The target is a DUF721 domain-containing protein from Saprospiraceae bacterium.

Target sequence: MRDHESKLKDLLKNFSEQGHLKGKLLNKRIEIIWKERYQSIAVYTTKVQFKDGQLAVWVSSAPLRYELNLKKVQIILQLNEALKENLIVRLDIR

Starting antibody Fv, numbered sequentially along each chain: VH: EVQLLESGGGLVQPGGSLRLSCAASGFTFSSYAMSWVRQAPGKGLEWVSAISGSSGTTYYADSVKGRFTISRDNSKNTLYLQMNSLRAEDTAVYYCARGRDVNPGGFDLWGRGTLVTVSS VL: QSVLTQPPSVSAAPGQKVTISCSGSSSNSMLLLVSWYQQLPGTAPKLLIYDRGKRPSGIPDRFSGSKSGTSATLGITGLQTGDEADYYCGTLELTGPGIVFGGGTKLTVL

Here is the predicted structure of the unmutated complex.
């Protein structure tokens, strides 16, 4: 009884830890692609977060944020092409 | 008052090296991104390199990447460009230009330039 | 290599108006922030227009800038003989390594 419950808890913990690590690796991969593809604005990019199809990118220049928000659809297409997967559904420039 | 002054230009043989300096005065140097922009005789402007004010992040045009190194010393209000493996096509007037951190690509202050000639 | 196209020259009489165009060379060009520069003969460039048409202090309002899609335009009204110069557009290009300039436009005031 207790061994079966303990095994289940261990499996759920291991699965949760794999999901957390996979999320951190994907977030880092997207950040690298962003900075490599958009080198001219990398210095203005202060934070990149990706979760559940939503990419959030913090940009320290207000005029640059305005221009990037006009081009969200184009940026999503370019990033998904670089990822070779349609992972990004929404882009939020902050 | 507010000014940029380049120095270090001259005649050098192909494959040689030069170091350009740009002295800044009249403003808080460390708050601004700085660039080198060059202009070959009778030609247009070409952006060469940039360095951020706070992070020290550097950027290079493809034509100079691996050969030129931009740097700054904020305690001396001075921008530098180390140019190695010089080629004839590097012959130009080199301008020091002040960028706008909040509005990238707007060079609101320029020096008078220094001439670099690469010739045998 | 420049990805911004400008007409090589334009001309007009004193008092008239001219426009100078600046456009990306391909449909993939993303002009983020466009600036305009005046270079008088034998001098360093001077910033005329930045951001979406702002003028630095000391630039008269007869100089104007606009942007539409993949192109930008510098307008100069009330032309003066002292406006005879080379004019460059520059942009922060999204997919490029940094800043890109147009090839320049020589303005002649006849």

All structures and binding effects described here are computational predictions, not experimental findings.

## Round 1: CDR-H2 and CDR-L2

VH Y59D/VL D51G is predicted to be a neutral change. VH Tyr59 packs on target Val43 and hydrogen bonds to its backbone, whereas the shorter aspartate lies against target Gln39. VL Gly51 gives up the aspartate's contact with target Pro63. New contacts may compensate: VH Thr57 meets Val43, and VH Pro104 reaches target Ser61 and Leu64. The starting design remains the running best.

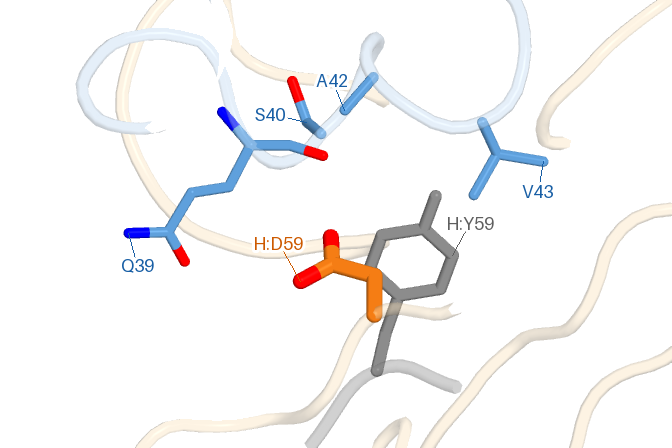
VH Y59D with target Gln39, Ser40, Ala42 and Val43, showing the old side chain in gray, the new one in orange and the target in blue. Throughout, dashed lines are the polar contacts of just the one model drawn; the text goes by what most predictions agree on, which may be fewer bonds.

## Round 2: CDR-L1

In silico, the affinity of VL M30Y is on par with the running best. The methionine rests on target Lys71 and Gln74. Tyrosine keeps the first contact and trades the second for a hydrogen bond to target Glu67, while VL Leu92 gains contact with target Tyr44. The exchange appears even and is not retained.

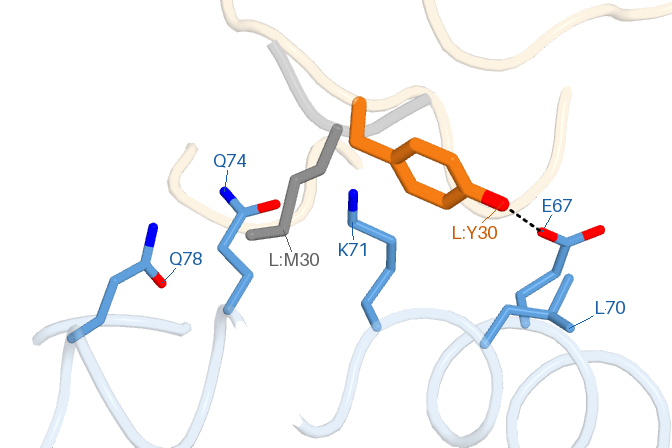
VL M30Y with target Glu67, Lys71 and Gln74.

## Round 3: CDR-H3

The VH V102L mutant is expected to bind much as the running best does. Valine makes no persistent target contact, and the longer leucine only grazes target Tyr44, probably burying too little surface to matter. Valine stays.

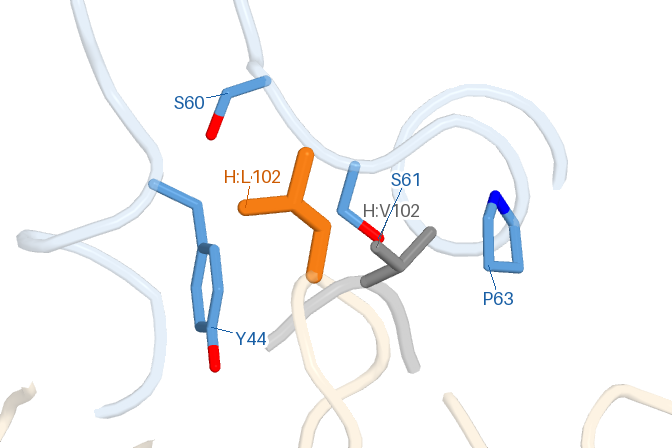
VH V102L with target Tyr44, Ser61 and Pro63.

## Round 4: CDR-H3 and CDR-L3

VH D101N/VL E93L appears to leave predicted affinity where it was. VH Asn101 loses the aspartate's marginal contact with target Tyr44. VL residue 93 hydrogen bonds to target Ser40 through its backbone, which leucine does as well as glutamate. Neither negative charge seems essential, and neither mutation is kept.

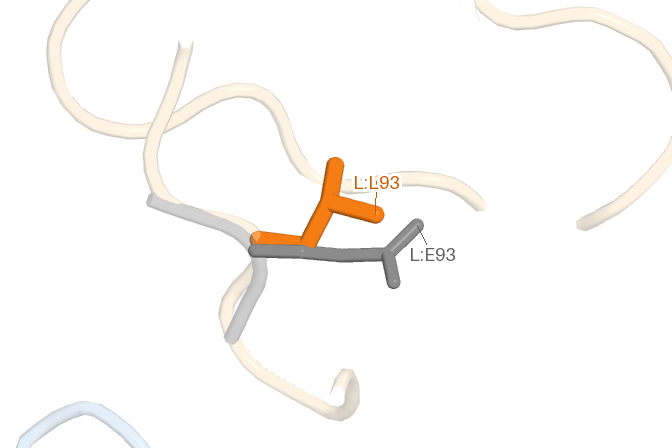
VL E93L, with no target residue close enough to be drawn.

## Round 5: CDR-L1 and CDR-L3

VL M30A/G96R is probably neutral, according to the prediction. VL Ala30 is too short to maintain the methionine's packing on target Lys71 and Gln74, suggesting that these contacts contribute little. VL Gly96 skims target Gln39 and Ser40, and arginine skims only Ser40, finding no partner for its charge. The running best is unchanged.

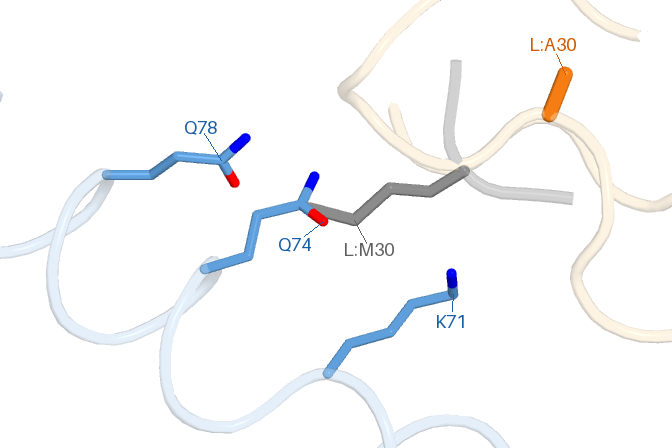
VL M30A with target Lys71, Gln74 and Gln78.

## Round 6: CDR-H3

For VH N103S/G105W, computed affinity improves over the running best. Neither original residue makes steady contact. VH Trp105 now packs against target Ser40, Val43 and Tyr44 and hydrogen bonds to the Ser40 backbone, while VH Ser103 brushes Tyr44. VL Met30 loses target Gln74.

An indole offers both a broad nonpolar face and an NH donor, which suits this helical surface. It is the likelier source of the gain, although the mutations are not tested separately. Both are carried forward.

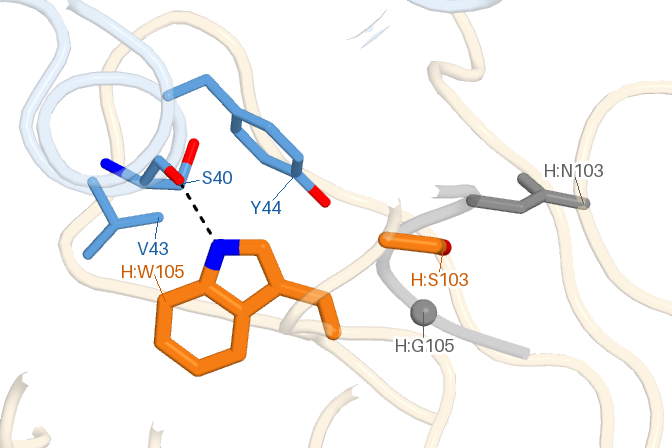
VH N103S/G105W with target Ser40, Val43 and Tyr44.

## Round 7: CDR-L1 and CDR-L3

The VL L33S/L94N mutant is predicted to bind far less tightly than the running best. VL Leu33 packs on target Tyr44, Pro63 and Leu64, with a backbone hydrogen bond to target Glu67, and VL Leu94 packs on target Tyr38. The variant cannot be placed reliably on the target, so its contacts are unknown. Polar replacements plausibly weaken hydrophobic anchoring at one or both sites. Both leucines stay.

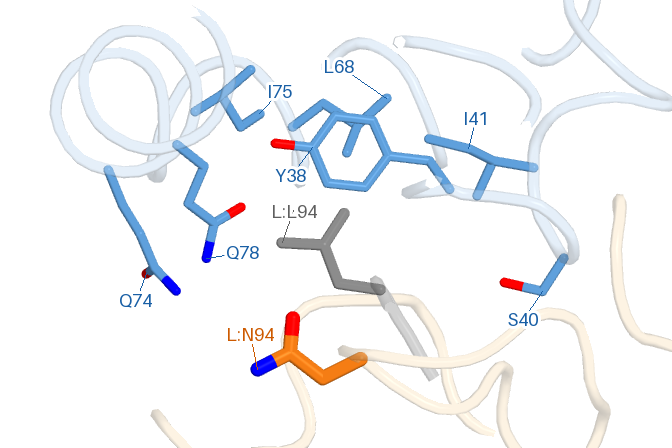
VL L94N, overlaid on the earlier design's pose, with target Tyr38, Ile41, Leu68 and Ile75.

## Round 8: CDR-H3

VH D108S would seem to leave modelled affinity unchanged. Neither aspartate nor serine engages the target, consistent with a position outside the interface. The mutation is not adopted.

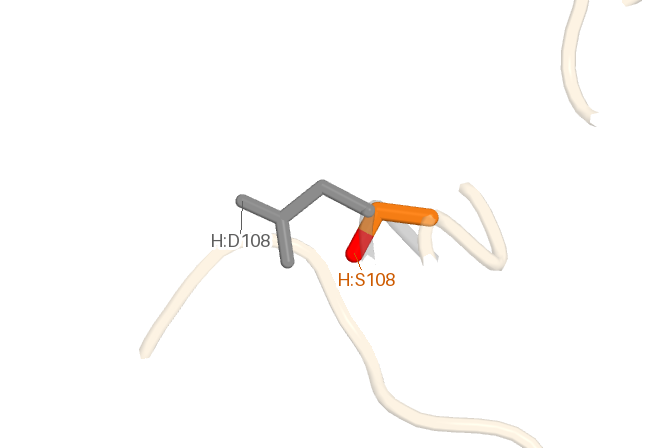
VH D108S, with no target residue near enough to be shown.

## Round 9: CDR-H1 and CDR-L3

VH A33V/VL E93V is predicted to be a better binder. VH Val33 lightly touches target Val43, where alanine made no steady contact. VL Val93 loses the backbone hydrogen bond to target Ser40 and only brushes that residue. Elsewhere, VL Leu32 gains packing on target Ile41, and VL Pro97 on target Gln39.

The β-branched valines may help by settling neighboring residues against the target, though neither can be credited alone. Charge removal is an unlikely full explanation, given the neutral pair containing VL E93L in round 4. This variant becomes the running best.

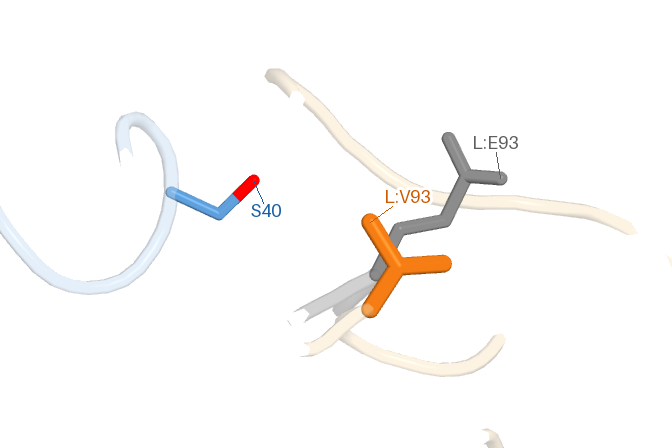
VL E93V with target Ser40.

## Round 10: CDR-H2 and CDR-L3

In silico, the affinity of VH Y59H/VL T95Y falls far below that of the running best. VH His59 keeps the tyrosine's packing on target Gln39 and Val43, adding contact with target Ser40 and a hydrogen bond to Gln39. VL Tyr95 retains the threonine's contact with target Arg37 but loses target Tyr38.

VH Val33 gains target Tyr44, but VH Pro104 and Trp105 both lose Val43, and the tryptophan's hydrogen bond to Ser40 disappears. This disturbance of CDR-H3 probably outweighs the local gains. The pair is discarded.

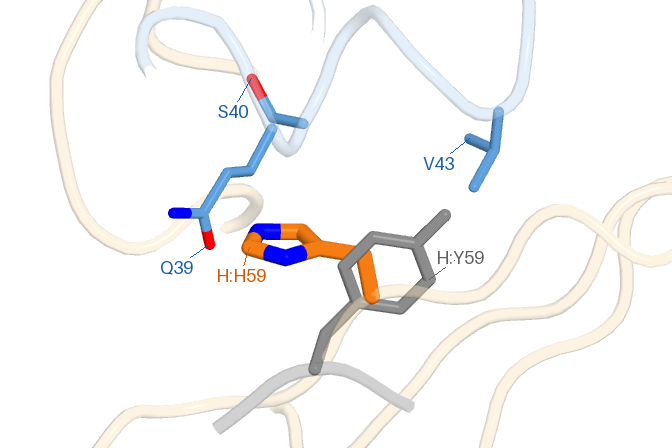
VH Y59H with target Gln39, Ser40 and Val43.

## Round 11: CDR-L1 and CDR-L3

The VL L32W/P97V mutant is expected to bind much more weakly than the running best. VL Leu32 sits among target Ile41, Leu64 and Lys71. Tryptophan lies instead against target Tyr66 and Glu67, with a backbone hydrogen bond to the latter. VL Val97 preserves the proline's contact with target Gln39, and VL Gly96 gains a main-chain hydrogen bond there.

However, VH Pro104 loses target Val43, and VH Trp105 loses packing on both Val43 and target Ser40. The indole at VL position 32 may be too large for the leucine's site, shifting the whole binder. Neither mutation is kept.

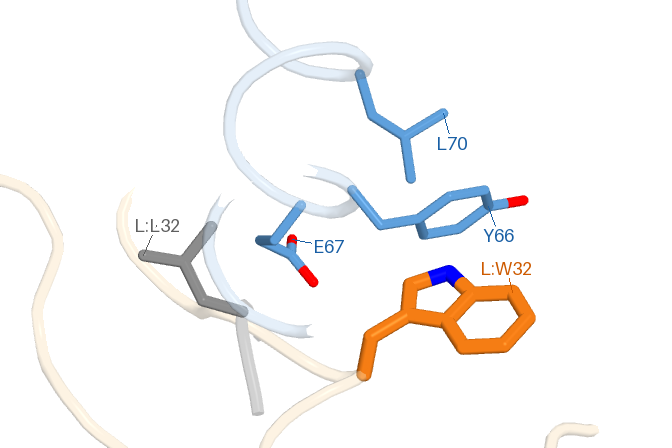
VL L32W, with the old binder overlaid on the new pose, beside target Tyr66, Glu67 and Leu70.

## Round 12: CDR-L1 and CDR-L3

VL S29Q/P97E appears to lower predicted affinity. VL Gln29 loses the serine's faint contacts with target Lys71 and Gln74. VL Glu97 merely skims target Gln39 and Ser40, where proline packed on Gln39. VL Leu32 also leaves target Ile41 and Lys71 for Glu67, while VL Met30 picks up Lys71. Losing the proline's rigidity may loosen the fit, but the effect cannot be separated from that of VL S29Q. The running best stands.

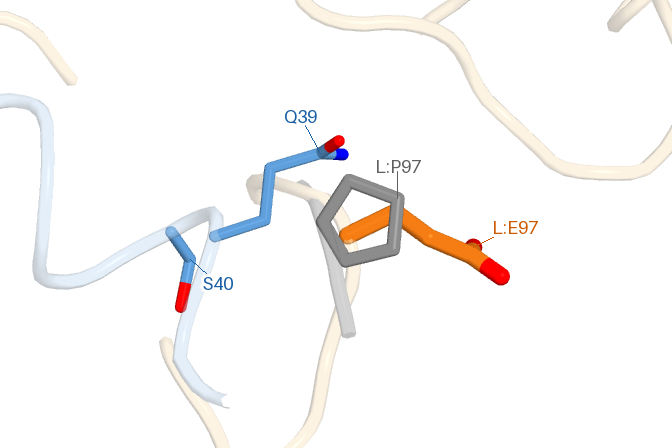
VL P97E with target Gln39 and Ser40.

## Round 13: CDR-L3

VL L92I is predicted to be a better binder. Leucine packs on target Ser40 and Tyr44, and isoleucine on Ser40 alone, so the contacts do not explain the gain. Branching closer to the backbone could favor a better-fitting loop conformation. This single mutation is carried forward.

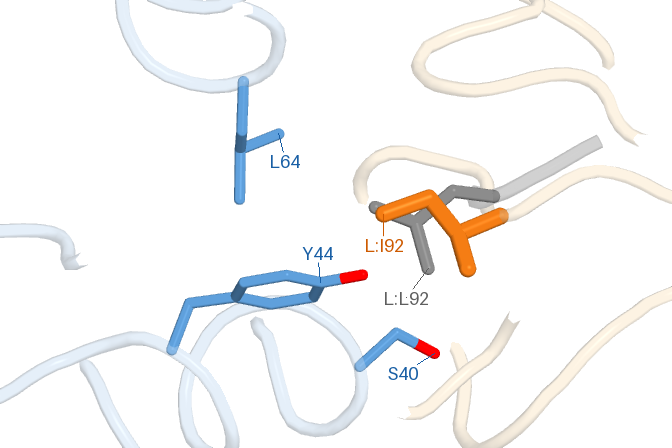
VL L92I with target Ser40, Tyr44 and Leu64.

## Round 14: CDR-H3

The computed affinity of VH V102I/G106A matches that of the running best. VH Val102 grazes target Tyr44 and Ser61, and isoleucine grazes only Tyr44. VH residue 106 has no lasting contact as glycine or alanine. As in round 3, slightly more bulk at the periphery seems to add nothing, and the pair is set aside.

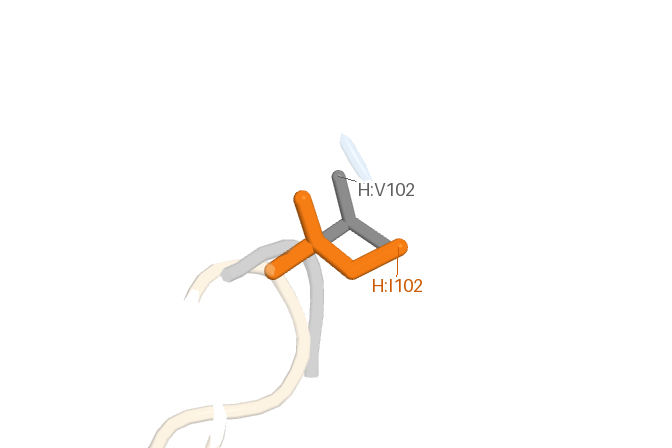
VH V102I, with no target residue within drawing range.

## Round 15: CDR-L1 and CDR-L3

The VL L33V/P97D mutant should, by prediction, bind far less tightly than the running best. VL Leu33 packs on target Tyr44, Pro63 and Leu64, whereas the shorter valine only just reaches Pro63, Leu64 and target Glu67. VL Asp97 reduces the proline's packing on target Gln39 to a glancing contact. VH Val33 gains packing on target Val43, apparently too little to offset two loosened sites. The variant is dropped.

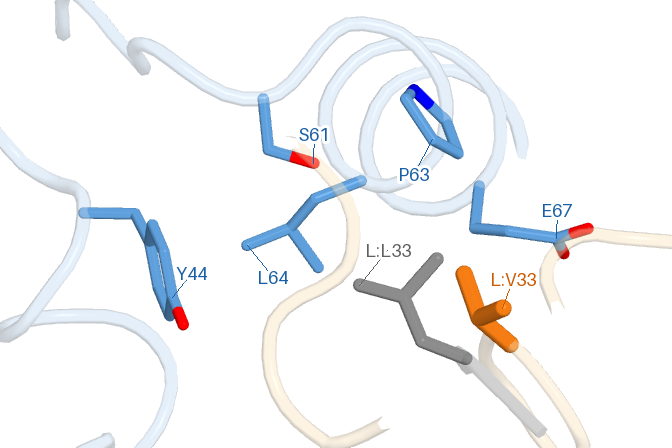
VL L33V with target Tyr44, Pro63, Leu64 and Glu67.

## Round 16: CDR-L3

VL L94Q/T95Q would seem to leave predicted affinity far lower. VL Leu94 packs on target Tyr38, Gln74 and Ile75, and VL Thr95 also rests on Tyr38. No reliable bound structure emerges for the variant. As in round 7, an amide replaces VL Leu94, suggesting that this site needs a nonpolar side chain, although a second mutation accompanies it each time. The running best is retained.

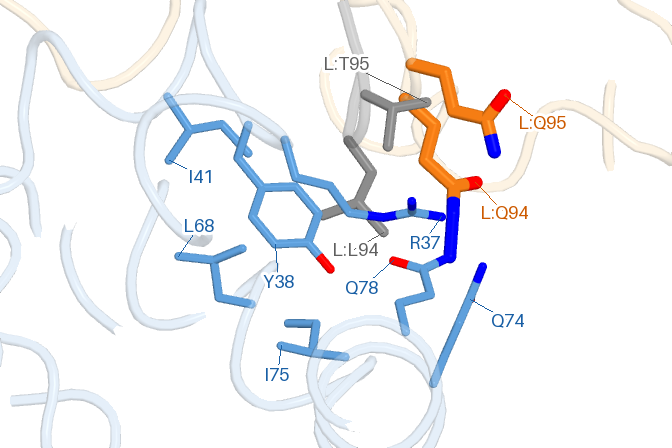
VL L94Q/T95Q with target Arg37, Tyr38, Gln74 and Ile75.

## Round 17: CDR-L1 and CDR-L3

VL L33V/G96Q is predicted to be a much worse binder. VL Val33 holds target Leu64 but loses the leucine's packing on target Tyr44 and Pro63. VL Gln96 keeps one of the glycine's backbone hydrogen bonds to target Ser40 but loses the one between the two main chains, and VL Thr95 leaves target Tyr38.

Together with round 15, this suggests that valine is too short at VL position 33. Glycine may also now matter at VL position 96, which tolerated arginine in round 5, when it lacked these bonds. Neither mutation is adopted.

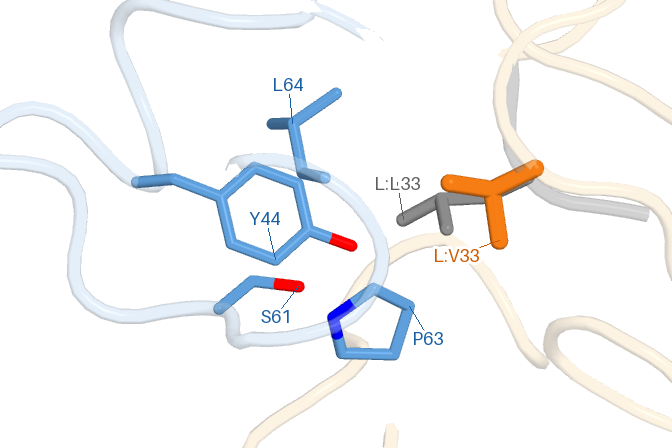
VL L33V with target Tyr44, Ser61, Pro63 and Leu64.

## Round 18: CDR-H3

In silico, the affinity of VH S103N/W105G declines sharply relative to the running best. This reversal of round 6 removes the tryptophan's packing on target Ser40, Val43 and Tyr44, along with its hydrogen bond. VH Asn103, like serine, makes only glancing contact. VH Pro104 shifts from Val43 to target Leu64, and VH Val33 packs on Val43. The tryptophan again looks like the main contributor, and the reversal is rejected.

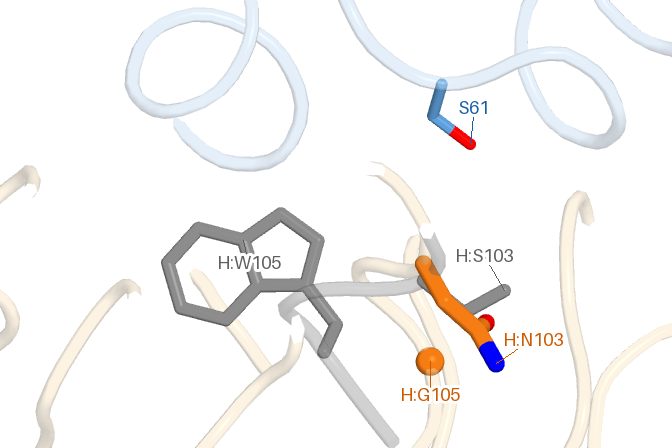
VH S103N/W105G, with the old binder overlaid on the new pose, beside target Ser61.

## Final design and target preferences

The best design overall comes from round 13 and carries VH A33V/N103S/G105W and VL L92I/E93V. It is predicted to bind far better than the starting design, with a confidently modelled interface.

Final sequence: VH: EVQLLESGGGLVQPGGSLRLSCAASGFTFSSYVMSWVRQAPGKGLEWVSAISGSSGTTYYADSVKGRFTISRDNSKNTLYLQMNSLRAEDTAVYYCARGRDVSPWGFDLWGRGTLVTVSS VL: QSVLTQPPSVSAAPGQKVTISCSGSSSNSMLLLVSWYQQLPGTAPKLLIYDRGKRPSGIPDRFSGSKSGTSATLGITGLQTGDEADYYCGTIVLTGPGIVFGGGTKLTVL

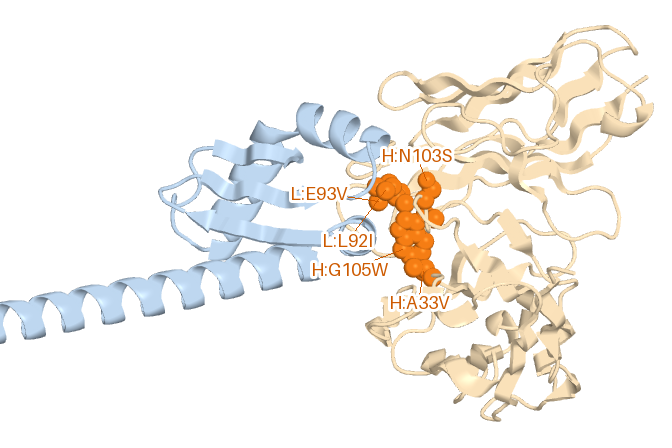
The final complex, with the target in pale blue, the binder in pale orange and side chains that differ from the start as orange spheres.

The predictions favor a large aromatic donor, VH Trp105, over target Ser40, Val43 and Tyr44, supported by VH Pro104 and Tyr59. They also favor leucine-sized nonpolar side chains at three sites: VL Leu32 against target Ile41 and Lys71, VL Leu33 against target Tyr44, Pro63 and Leu64, and VL Leu94 against target Tyr38, Gln74 and Ile75.

In CDR-L3, the favored arrangement has β-branched residues at VL positions 92 and 93, VL Thr95 on target Tyr38, and VL Pro97 on target Gln39. The backbones of VL Gly96 and Gly98 hydrogen bond to target Ser40. VL Arg52 and framework Lys67 form salt bridges with target Glu67, although no round tests them. VL position 30 and VH positions 101, 102, 106 and 108 appear tolerant of the substitutions tried.

Although the evidence comes from paired mutations, the predictions argue against shortening VL Leu33, making it or VL Leu94 polar, enlarging VL Leu32 to tryptophan, or replacing VL Pro97. They also disfavor changes that pull VH Trp105 off the target, even when new hydrogen bonds form elsewhere.